The target is a helix-turn-helix transcriptional regulator from Actinomycetes, possibly a single domain of the full protein, and the binder is a nanobody. All structures and binding outcomes described here come from computation rather than measurement.

Target sequence: MAPRTTARLLADFAGHGRLAARTEPLVSLTEREEEVAATVARGRTNAEIADELHISLGTVKFHLASLMTKIGVSNRVQIVIWV

Starting nanobody: QVQLVESGGGLVQAGGSLRLSCVVSGSIFSVILPGWYRQAPGKQRELVAAIDDDGDRNYVDSVKGRFTISKDNAKKTVYLQMNSLKPEDTADYFCNLLLDSGGDRHVWGQGTQVTVSS

Predicted starting complex, target first:
């Protein structure tokens, strides 16, 4: 699977509303990190994400932590704004 | 107040091994994820390995099979065993706790340098 339509979308975001909220990520997200980000934006808890994506809670926590580092945020609300 | 102190870094030849230690002191509530991060010069910090309360371990793909995270709750210590080291593993390594404090909050150590020479 080609890694990223997402990398192109992130570049498009840099020009519009995203500058007010965040510094740009320099590293593209993995497929799992994108799935976790989208599910967080829908208001799911970590346990609900684990159930929906059929992965362990520890794996959700790992992807969430990695995602936060890549997009330069320090909390869950900032992920929602970023998506 | 939570403090993290890393140790065990240094200079090692490619193919070698190092064991990093992170001692946690202070009061800790609602730890979501102990983990190890690294940052090479000019790059963003990246999550390398993490271990949750149930002992579920996760790694970035580039270190799978070579690095092992573990913890000792009685000693409040998180370890990273790094085997088969490569020059691209050269970085500052940081211990981190992700805490559930109403919005998830990282607590960082000062870091320990790992340099892998060819």
């Amino acid at each position: 699977m080609a890694p990223r339509t997402t990398a192109r979308l992130l570049a498009d975001f840099a020009g519009h509303g995203r500058l007010a909220a965040r510094t740009e990520p320099l590293v593209s997200l993995t497929e799992r990190e994108e799935e976790v980000a989208a599910t967080v934006a829908r208001g799911r808890t970590n346990a609900e994400i684990a159930d929906e994506l059929h992965i362990s809670l520890g794996t959700v926590k790992f992807h969430l932590a990695s995602l936060m580092t890549k997009i330069g945020v320090s909390n869950r609300v900032q992920i929602v704004i970023w998506v | 107040q939570v403090q993290l102190v890393e140790s065990g870094g240094g200079l090692v030849q490619a193919g070698g091994s190092l064991r990093l230690s992170c001692v946690v002191s202070g009061s800790i509530f609602s730890v979501i994820l102990p983990g190890w991060y690294r940052q090479a010069p000019g790059k963003q910090r990246e999550l390398v390995a993490a271990i949750d309360d149930d002992g579920d371990r996760n790694y970035v793909d580039s270190v799978k099979g070579r690095f092992t995270i573990s913890k000792d709750n009685a000693k409040k210590t998180v370890y990273l065993q790094m085997n088969s080291l490569k020059p691209e593993d050269t970085a500052d390594y940081f211990c981190n706790l992700l805490l559930d404090s109403g919005g998830d909050r990282h607590v960082w150590g000062q870091g320990t340098q790992v340099t892998v020479s060819s």

Residues are numbered sequentially along each chain, without an antibody numbering scheme. The starting nanobody sits against a largely helical face of the target. Its CDR1 residues Ile32 and Leu33 rest on the target's Lys61. In CDR2, Ala50 meets the target's Phe62, Asp52 lies against Gly58, and Asp56 and Asn58 hydrogen-bond to the stretch from Ser56 to Thr59. Framework Leu47 covers the target's Phe62, Ala65 and Ser66, while Gln44 bonds to the backbone of Lys70.

Edits are always to the binder, and each mutant is compared with the parent, the best design so far.

Problem: Ile32 in CDR1 leans on the target's Lys61, and Gly103 in CDR3 grazes Ser74, Asn75 and Arg76. What do Ile32Pro and Gly103Glu do?

Solution: The pair is predicted to be strongly deleterious, and no reliable binding pose emerges. Proline restricts the backbone and replacing glycine removes flexibility, so either loop may be distorted.

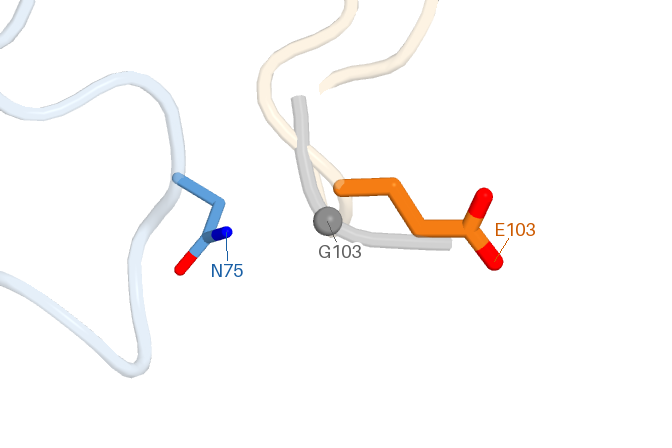
Gly103Glu near the target's Asn75, overlaid on the parent's pose, with old side chains gray, new ones orange and target residues blue. In every panel, a dashed line is a polar contact in that particular model; the text counts only contacts that most of the models share.

Problem: Both Ile32 and Leu33 pack against the target's Lys61. How does a mutant with Ile32Leu and Leu33Glu fare?

Solution: It is expected to reduce affinity sharply and cannot be placed with confidence. Glutamate might seem a natural partner for lysine, but lysine also has a hydrocarbon stem, which a nonpolar neighbor may suit better.

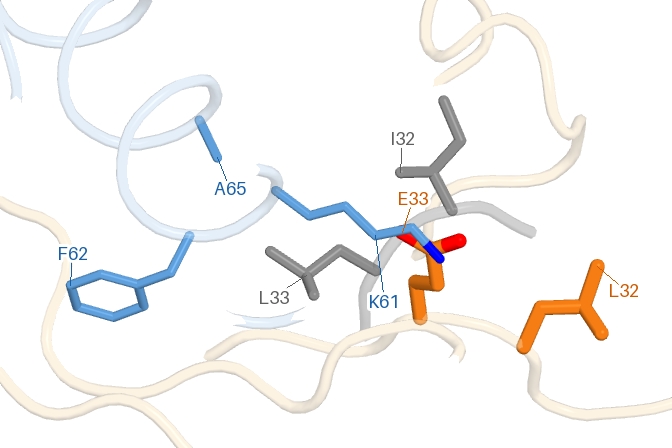
Ile32Leu and Leu33Glu by the target's Lys61, Phe62 and Ala65, overlaid on the parent's pose.

Problem: Leu33 touches the target's Lys61. Asn58 in CDR2 hydrogen-bonds to the target's Thr59 and Gly58 backbone and packs on Thr59 and Phe62. What follows from Leu33Phe with Asn58Gln?

Solution: These edits are predicted to be deleterious, leaving the pose uncertain. Glutamine keeps the amide but carries it one carbon farther out, perhaps past its partners. The bulkier phenylalanine could also be responsible.

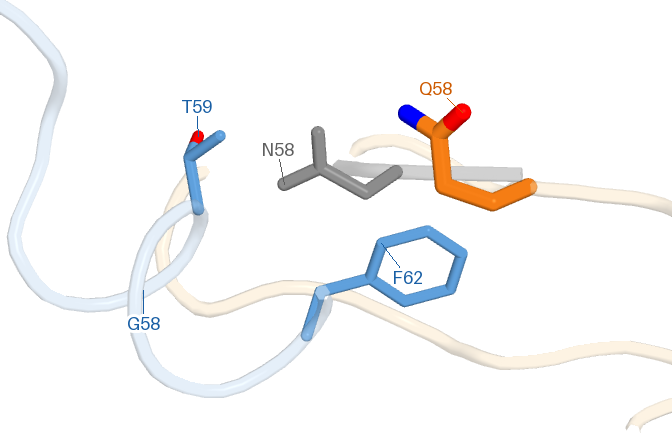
Asn58Gln with the target's Gly58, Thr59 and Phe62.

Problem: In CDR2, Asp56 hydrogen-bonds to the target's Ser56 and lies against Gly58, while Tyr59 only brushes Phe62. What is the effect of Asp56Glu and Tyr59Phe?

Solution: The mutant is expected to enhance affinity and becomes the parent. Glu56 keeps the old contacts and adds a hydrogen bond to the target's Thr59, which the binder's Asn58 releases. Phe59 remains peripheral, and Asp52 eases away from the target's Gly58. In CDR3, Leu98 now packs on the target's Ala65 and Met68, and Gly103 makes a backbone bond with Arg76. The longer acid may let the binder settle more favorably, though neither edit is tested alone.

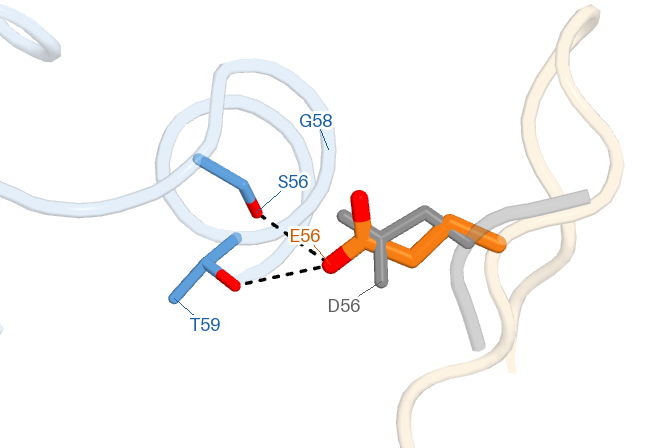
Asp56Glu with the target's Ser56, Gly58 and Thr59.

Problem: Asp52 skims the target's Gly58 and Lys61, Phe59 skims Phe62, and His106 in CDR3 rests on Ala65 and Met68. How do Asp52Tyr, Phe59Leu and His106Lys compare with the parent?

Solution: A large loss of affinity is predicted, with no dependable pose. Plausibly, tyrosine crowds the helix and removes an acid near the target's Lys61, while Lys106 brings charge onto a nonpolar patch.

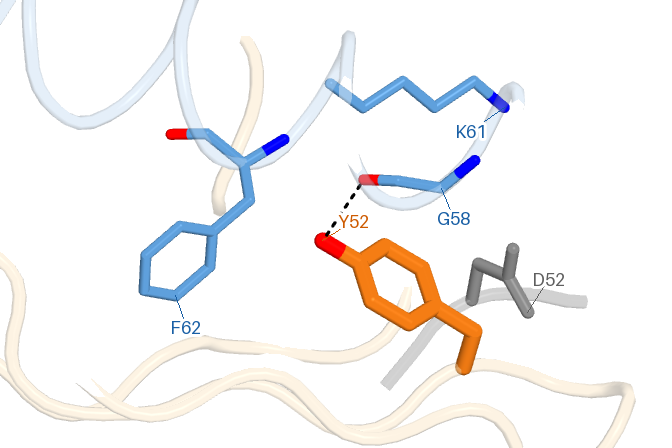
Asp52Tyr with the target's Gly58, Lys61 and Phe62.

Problem: In CDR3, Leu98 and His106 both contact the target's Ala65 and Met68, and Asp104 forms a salt bridge with Arg76. What happens with Leu98Phe, Asp104Glu and His106Phe?

Solution: Together they are predicted to be beneficial, and all three carry forward. Both phenylalanines keep the old contacts, with Phe98 also reaching the target's Leu64 and Phe106 reaching Ser74. Glu104 retains the salt bridge and bonds to the Arg76 backbone as Gly103 lets go. Framework Tyr37 gains a hydrogen bond to the target's Thr69. Broader coverage of the nonpolar helix face is a likely explanation.

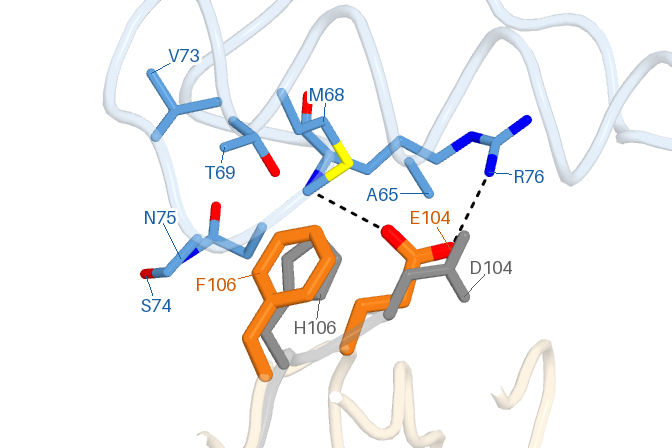
Asp104Glu and His106Phe with the target's Ala65, Met68, Thr69 and Val73 through Arg76.

Problem: Phe59 hardly contacts the target's Phe62, and Phe106 covers Ala65, Met68 and Ser74. What do Phe59Ile and Phe106Ser bring?

Solution: This mutant is expected to reduce affinity. Ile59 stays marginal, Ser106 has no lasting contact, and the binder shifts. Arg105 finds hydrogen bonds to the target's Ala65 backbone and Thr69, but Tyr37 loses its bond to Thr69 and Glu104 its polar links to Arg76. Serine is probably too small and polar to replace the ring.

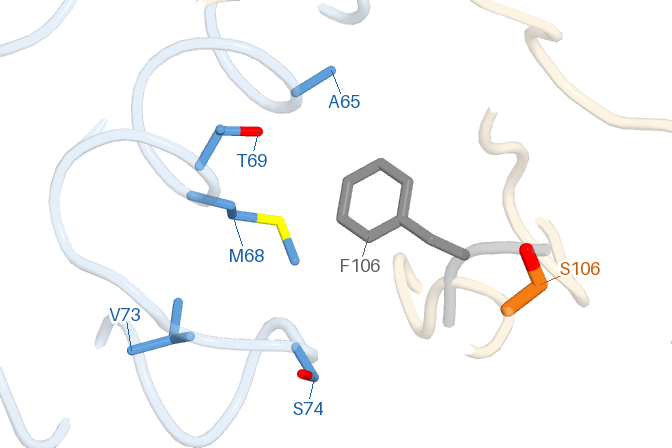
Phe106Ser with the target's Ala65, Met68, Thr69, Val73 and Ser74.

Problem: In CDR3, Asp100 and Gly102 make no steady contact, and Arg105 just brushes the target's Ser74. What results from Asp100Gly, Gly102Leu and Arg105Gly?

Solution: The combination is predicted to be deleterious. None of the new residues engages the target. Leu47 gains contact with the target's Ala65, but the Tyr37 bond to Thr69 and the polar links from Glu104 to Arg76 disappear. Moving glycines around may reshape the loop.

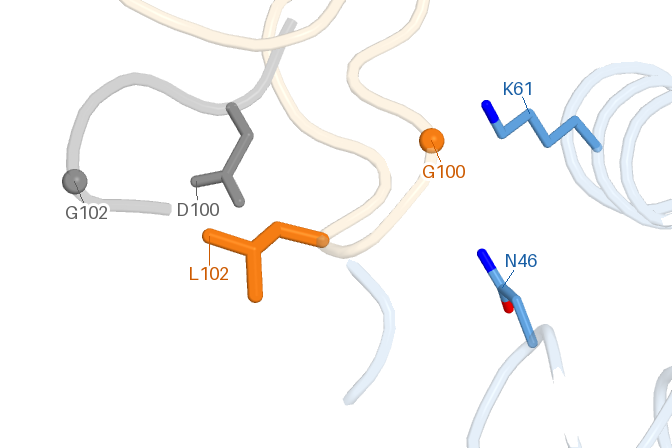
Asp100Gly and Gly102Leu with the target's Asn46 and Lys61, the parent overlaid on the mutant's pose.

Problem: Leu33 rests on the target's Lys61, and Asp52 lies at the fringe of Gly58 and Lys61. How do Leu33Ile and Asp52Ser perform?

Solution: Predicted affinity falls steeply. Ile33 still packs on Lys61, Ser52 grazes only Gly58, and Glu104 loses its bond to the Arg76 backbone. Such small contact changes do not explain the drop, although losing a negative charge near the lysine may contribute.

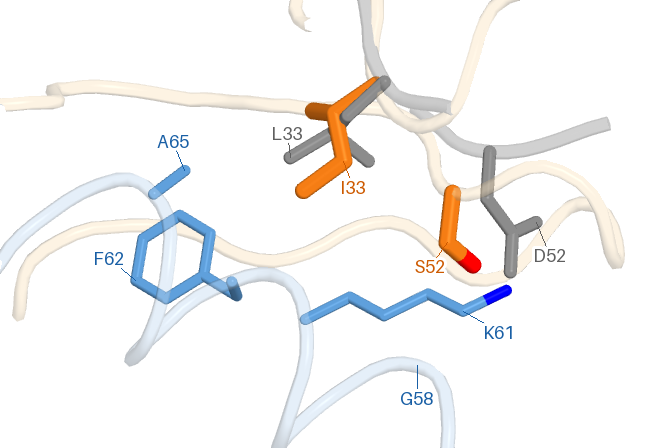
Leu33Ile and Asp52Ser with the target's Gly58, Lys61, Phe62 and Ala65, the parent overlaid on the mutant's pose.

Problem: Pro34 in CDR1 has no steady target contact, and Arg105 lightly touches the target's Ser74. What comes of Pro34Glu and Arg105Gly?

Solution: The edits are expected to enhance affinity, making this the new parent. Glu34 makes no steady contact and Gly105 only skims Ser74, but Asp52 now packs against the target's Lys61 and forms a salt bridge with it. Tyr37 moves its hydrogen bond from the target's Thr69 to the Ala65 backbone, and Glu104 gives up its salt bridge with Arg76. The gain seems indirect, perhaps through loop shape or a more negative binder. Arg105Gly also appeared in a deleterious mutant, so it guarantees nothing by itself.

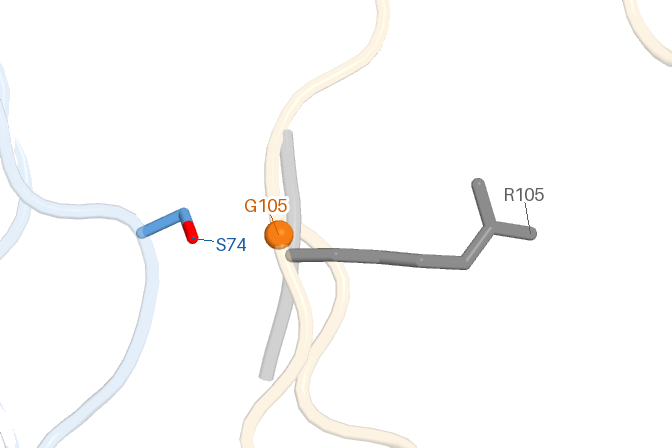
Arg105Gly beside the target's Ser74.

Problem: In CDR2, Ala50 packs against the target's Phe62, which the binder's Phe59 barely reaches. What is the outcome of Ala50Leu with Phe59Thr?

Solution: A strongly deleterious effect is predicted, and the pose is unresolved. If alanine already fills the space beside the target's ring, leucine would crowd it. Threonine may separately unsettle CDR2.

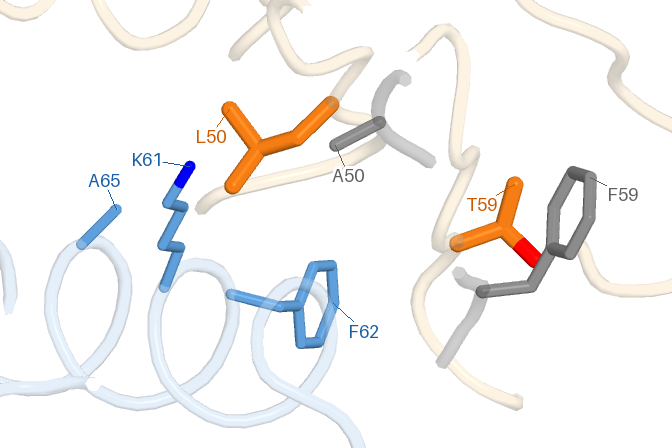
Ala50Leu and Phe59Thr with the target's Lys61, Phe62 and Ala65.

Problem: Phe98 covers the target's Leu64, Ala65 and Met68, Gly105 grazes Ser74, and Phe106 covers Ala65, Met68 and Thr69. What do Phe98Leu, Gly105His and Phe106Val do?

Solution: They are expected to reduce affinity. Leu98 keeps Leu64 and Met68, Val106 loses steady contact, and His105 packs on Ala65 and makes a backbone bond with Ser74. The binder's Gln44, Arg45 and Leu47 gain contacts, while Tyr37 and Glu56 lose bonds to the target's backbone and Asp52 stops packing on Lys61. The new contacts apparently cannot make up for the missing rings.

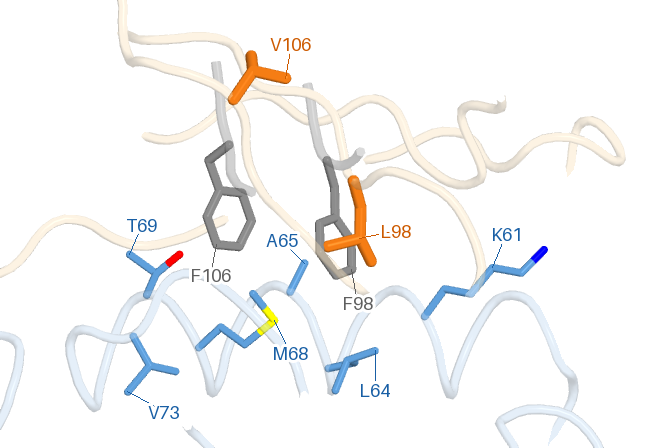
Phe98Leu and Phe106Val with the target's Lys61, Leu64, Ala65, Met68, Thr69 and Val73.

Problem: Leu33 packs on the target's Lys61, Asp53 in CDR2 forms a salt bridge with it, and Phe59 brushes Phe62. How does the mutant with Leu33Phe, Asp53Ser and Phe59Leu fare?

Solution: It is predicted to be highly deleterious. Phe33 touches both Lys61 and Ala65, and Leu59 stays peripheral, but Ser53 has no steady contact and Asp52 no longer packs on Lys61. The lost salt bridge is a likely cause, though this is not the first deleterious mutant containing Phe33 or Leu59.

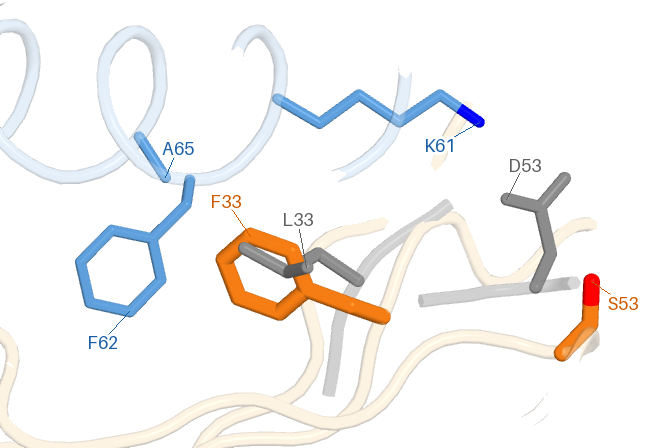
Leu33Phe and Asp53Ser with the target's Lys61, Phe62 and Ala65.

Problem: Leu33 and Asp52 both contact the target's Lys61, the latter through a salt bridge, and Glu56 bonds to Ser56 and the Gly58 backbone. What follows from Leu33Asn, Asp52Asn and Glu56Arg?

Solution: Affinity is expected to drop greatly, and no convincing pose is found. The edits remove nonpolar packing, neutralize one acid and reverse the charge of another, all of which probably suit the surroundings of Lys61 poorly.

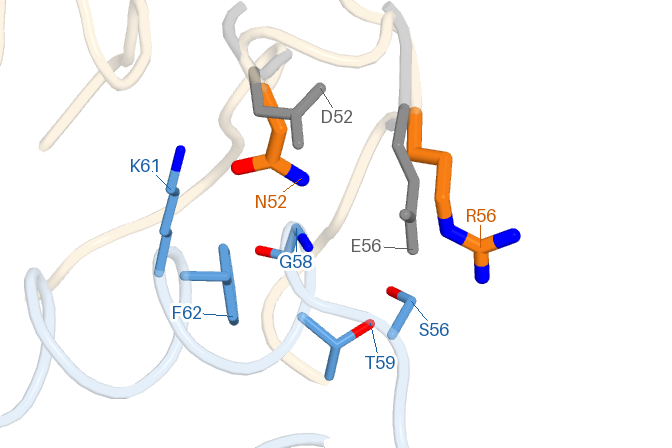
Asp52Asn and Glu56Arg with the target's Ser56, Gly58, Thr59, Lys61 and Phe62.

Problem: Ala50 meets the target's Phe62, Asp53 pairs with Lys61, and Gly105 skims Ser74. What is the effect of Ala50Met, Asp53Ala and Gly105Thr?

Solution: The trio is predicted to be strongly deleterious. Met50 still packs on Phe62, but Ala53 and Thr105 make no steady contact. Asp52 loses its packing on Lys61 and Glu56 its bond to the Gly58 backbone. Glu104 regains its salt bridge with the target's Arg76, which apparently cannot offset the weaker hold around Lys61.

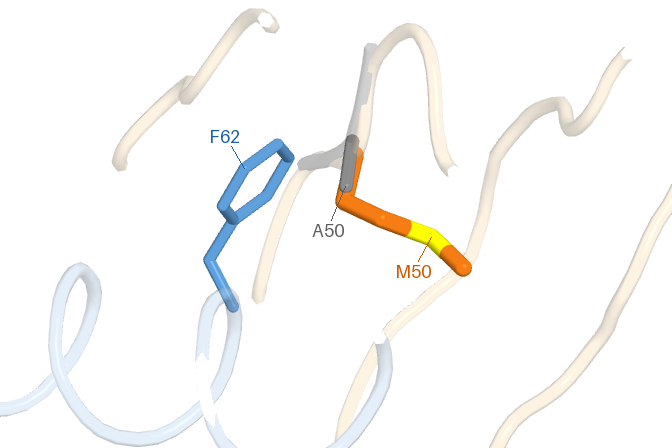
Ala50Met against the target's Phe62, the parent overlaid on the mutant's pose.

Problem: Asn58 bonds to the target's Thr59 and Gly58 backbone and touches Phe62. Gly103 grazes Ser74 and Asn75, and Phe106 covers Ala65, Met68 and Thr69. What happens with Asn58Tyr, Gly103Tyr and Phe106Asn?

Solution: The mutant is expected to reduce affinity severely, and its placement is unreliable. A ring replaces a compact hydrogen-bonding amide, an amide replaces a packing ring, and a glycine is lost. Any of these could be the cause.

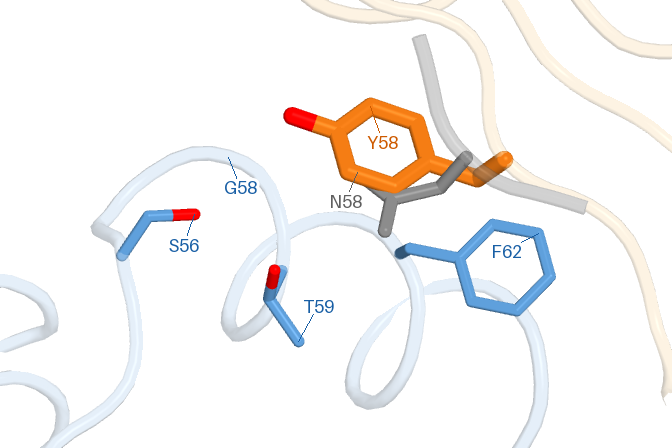
Asn58Tyr with the target's Ser56, Gly58, Thr59 and Phe62.

Problem: Phe98 and Phe106 together span the target's Leu64, Ala65, Met68 and Thr69. What do Phe98Leu and Phe106His, which restore the starting residues, do?

Solution: The reversal is predicted to be strongly deleterious. Neither residue holds a steady contact and the binder shifts. Leu33 leaves the target's Lys61, and Tyr37 and Glu56 lose their bonds to its backbone. With Glu104 unchanged, this supports the phenylalanines as an anchor, without separating their contributions.

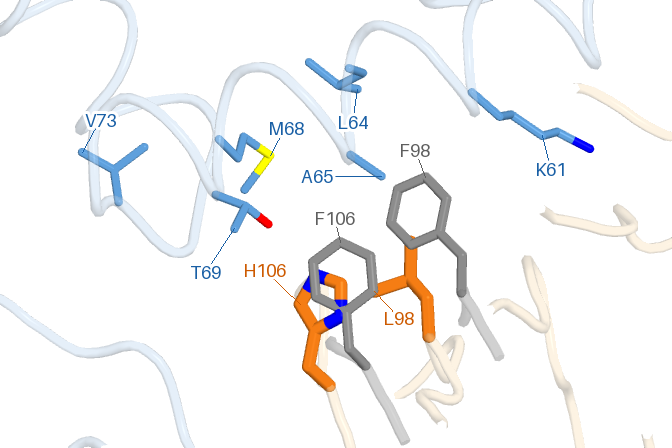
Phe98Leu and Phe106His with the target's Lys61, Leu64, Ala65, Met68, Thr69 and Val73.

The best design overall carries Pro34Glu, Asp56Glu, Tyr59Phe, Leu98Phe, Asp104Glu, Arg105Gly and His106Phe. It is predicted to bind far better than the starting nanobody, with a confidently modelled interface.

Final nanobody: QVQLVESGGGLVQAGGSLRLSCVVSGSIFSVILEGWYRQAPGKQRELVAAIDDDGERNFVDSVKGRFTISKDNAKKTVYLQMNSLKPEDTADYFCNLFLDSGGEGFVWGQGTQVTVSS

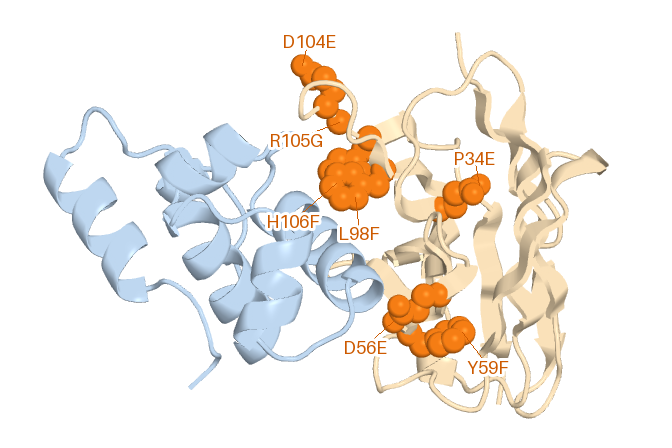
The final complex, with the target pale blue, the binder pale orange and side chains that differ from the start as orange spheres.

For this target, the predictions favor aromatic residues at binder positions 98 and 106, covering the target's Leu64, Ala65, Met68 and Thr69. They favor surrounding the target's Lys61 with aliphatic Ile32 and Leu33 and acidic Asp52 and Asp53. Glu56 and Asn58 supply hydrogen bonds to the target's Ser56, Gly58 and Thr59, while a small Ala50 and framework Leu47 fit against Phe62. Framework Tyr37, Gln44 and Trp108 complete the interface along the target's Ala65, Thr69 and Lys70.

The predictions disfavor removing the acids near the target's Lys61, enlarging binder positions 50 or 58, making position 33 polar, and replacing the CDR3 rings with smaller or polar side chains. A salt bridge to the target's Arg76 appears dispensable. Because every mutant combines edits, these preferences are firmer as a pattern than for any single residue.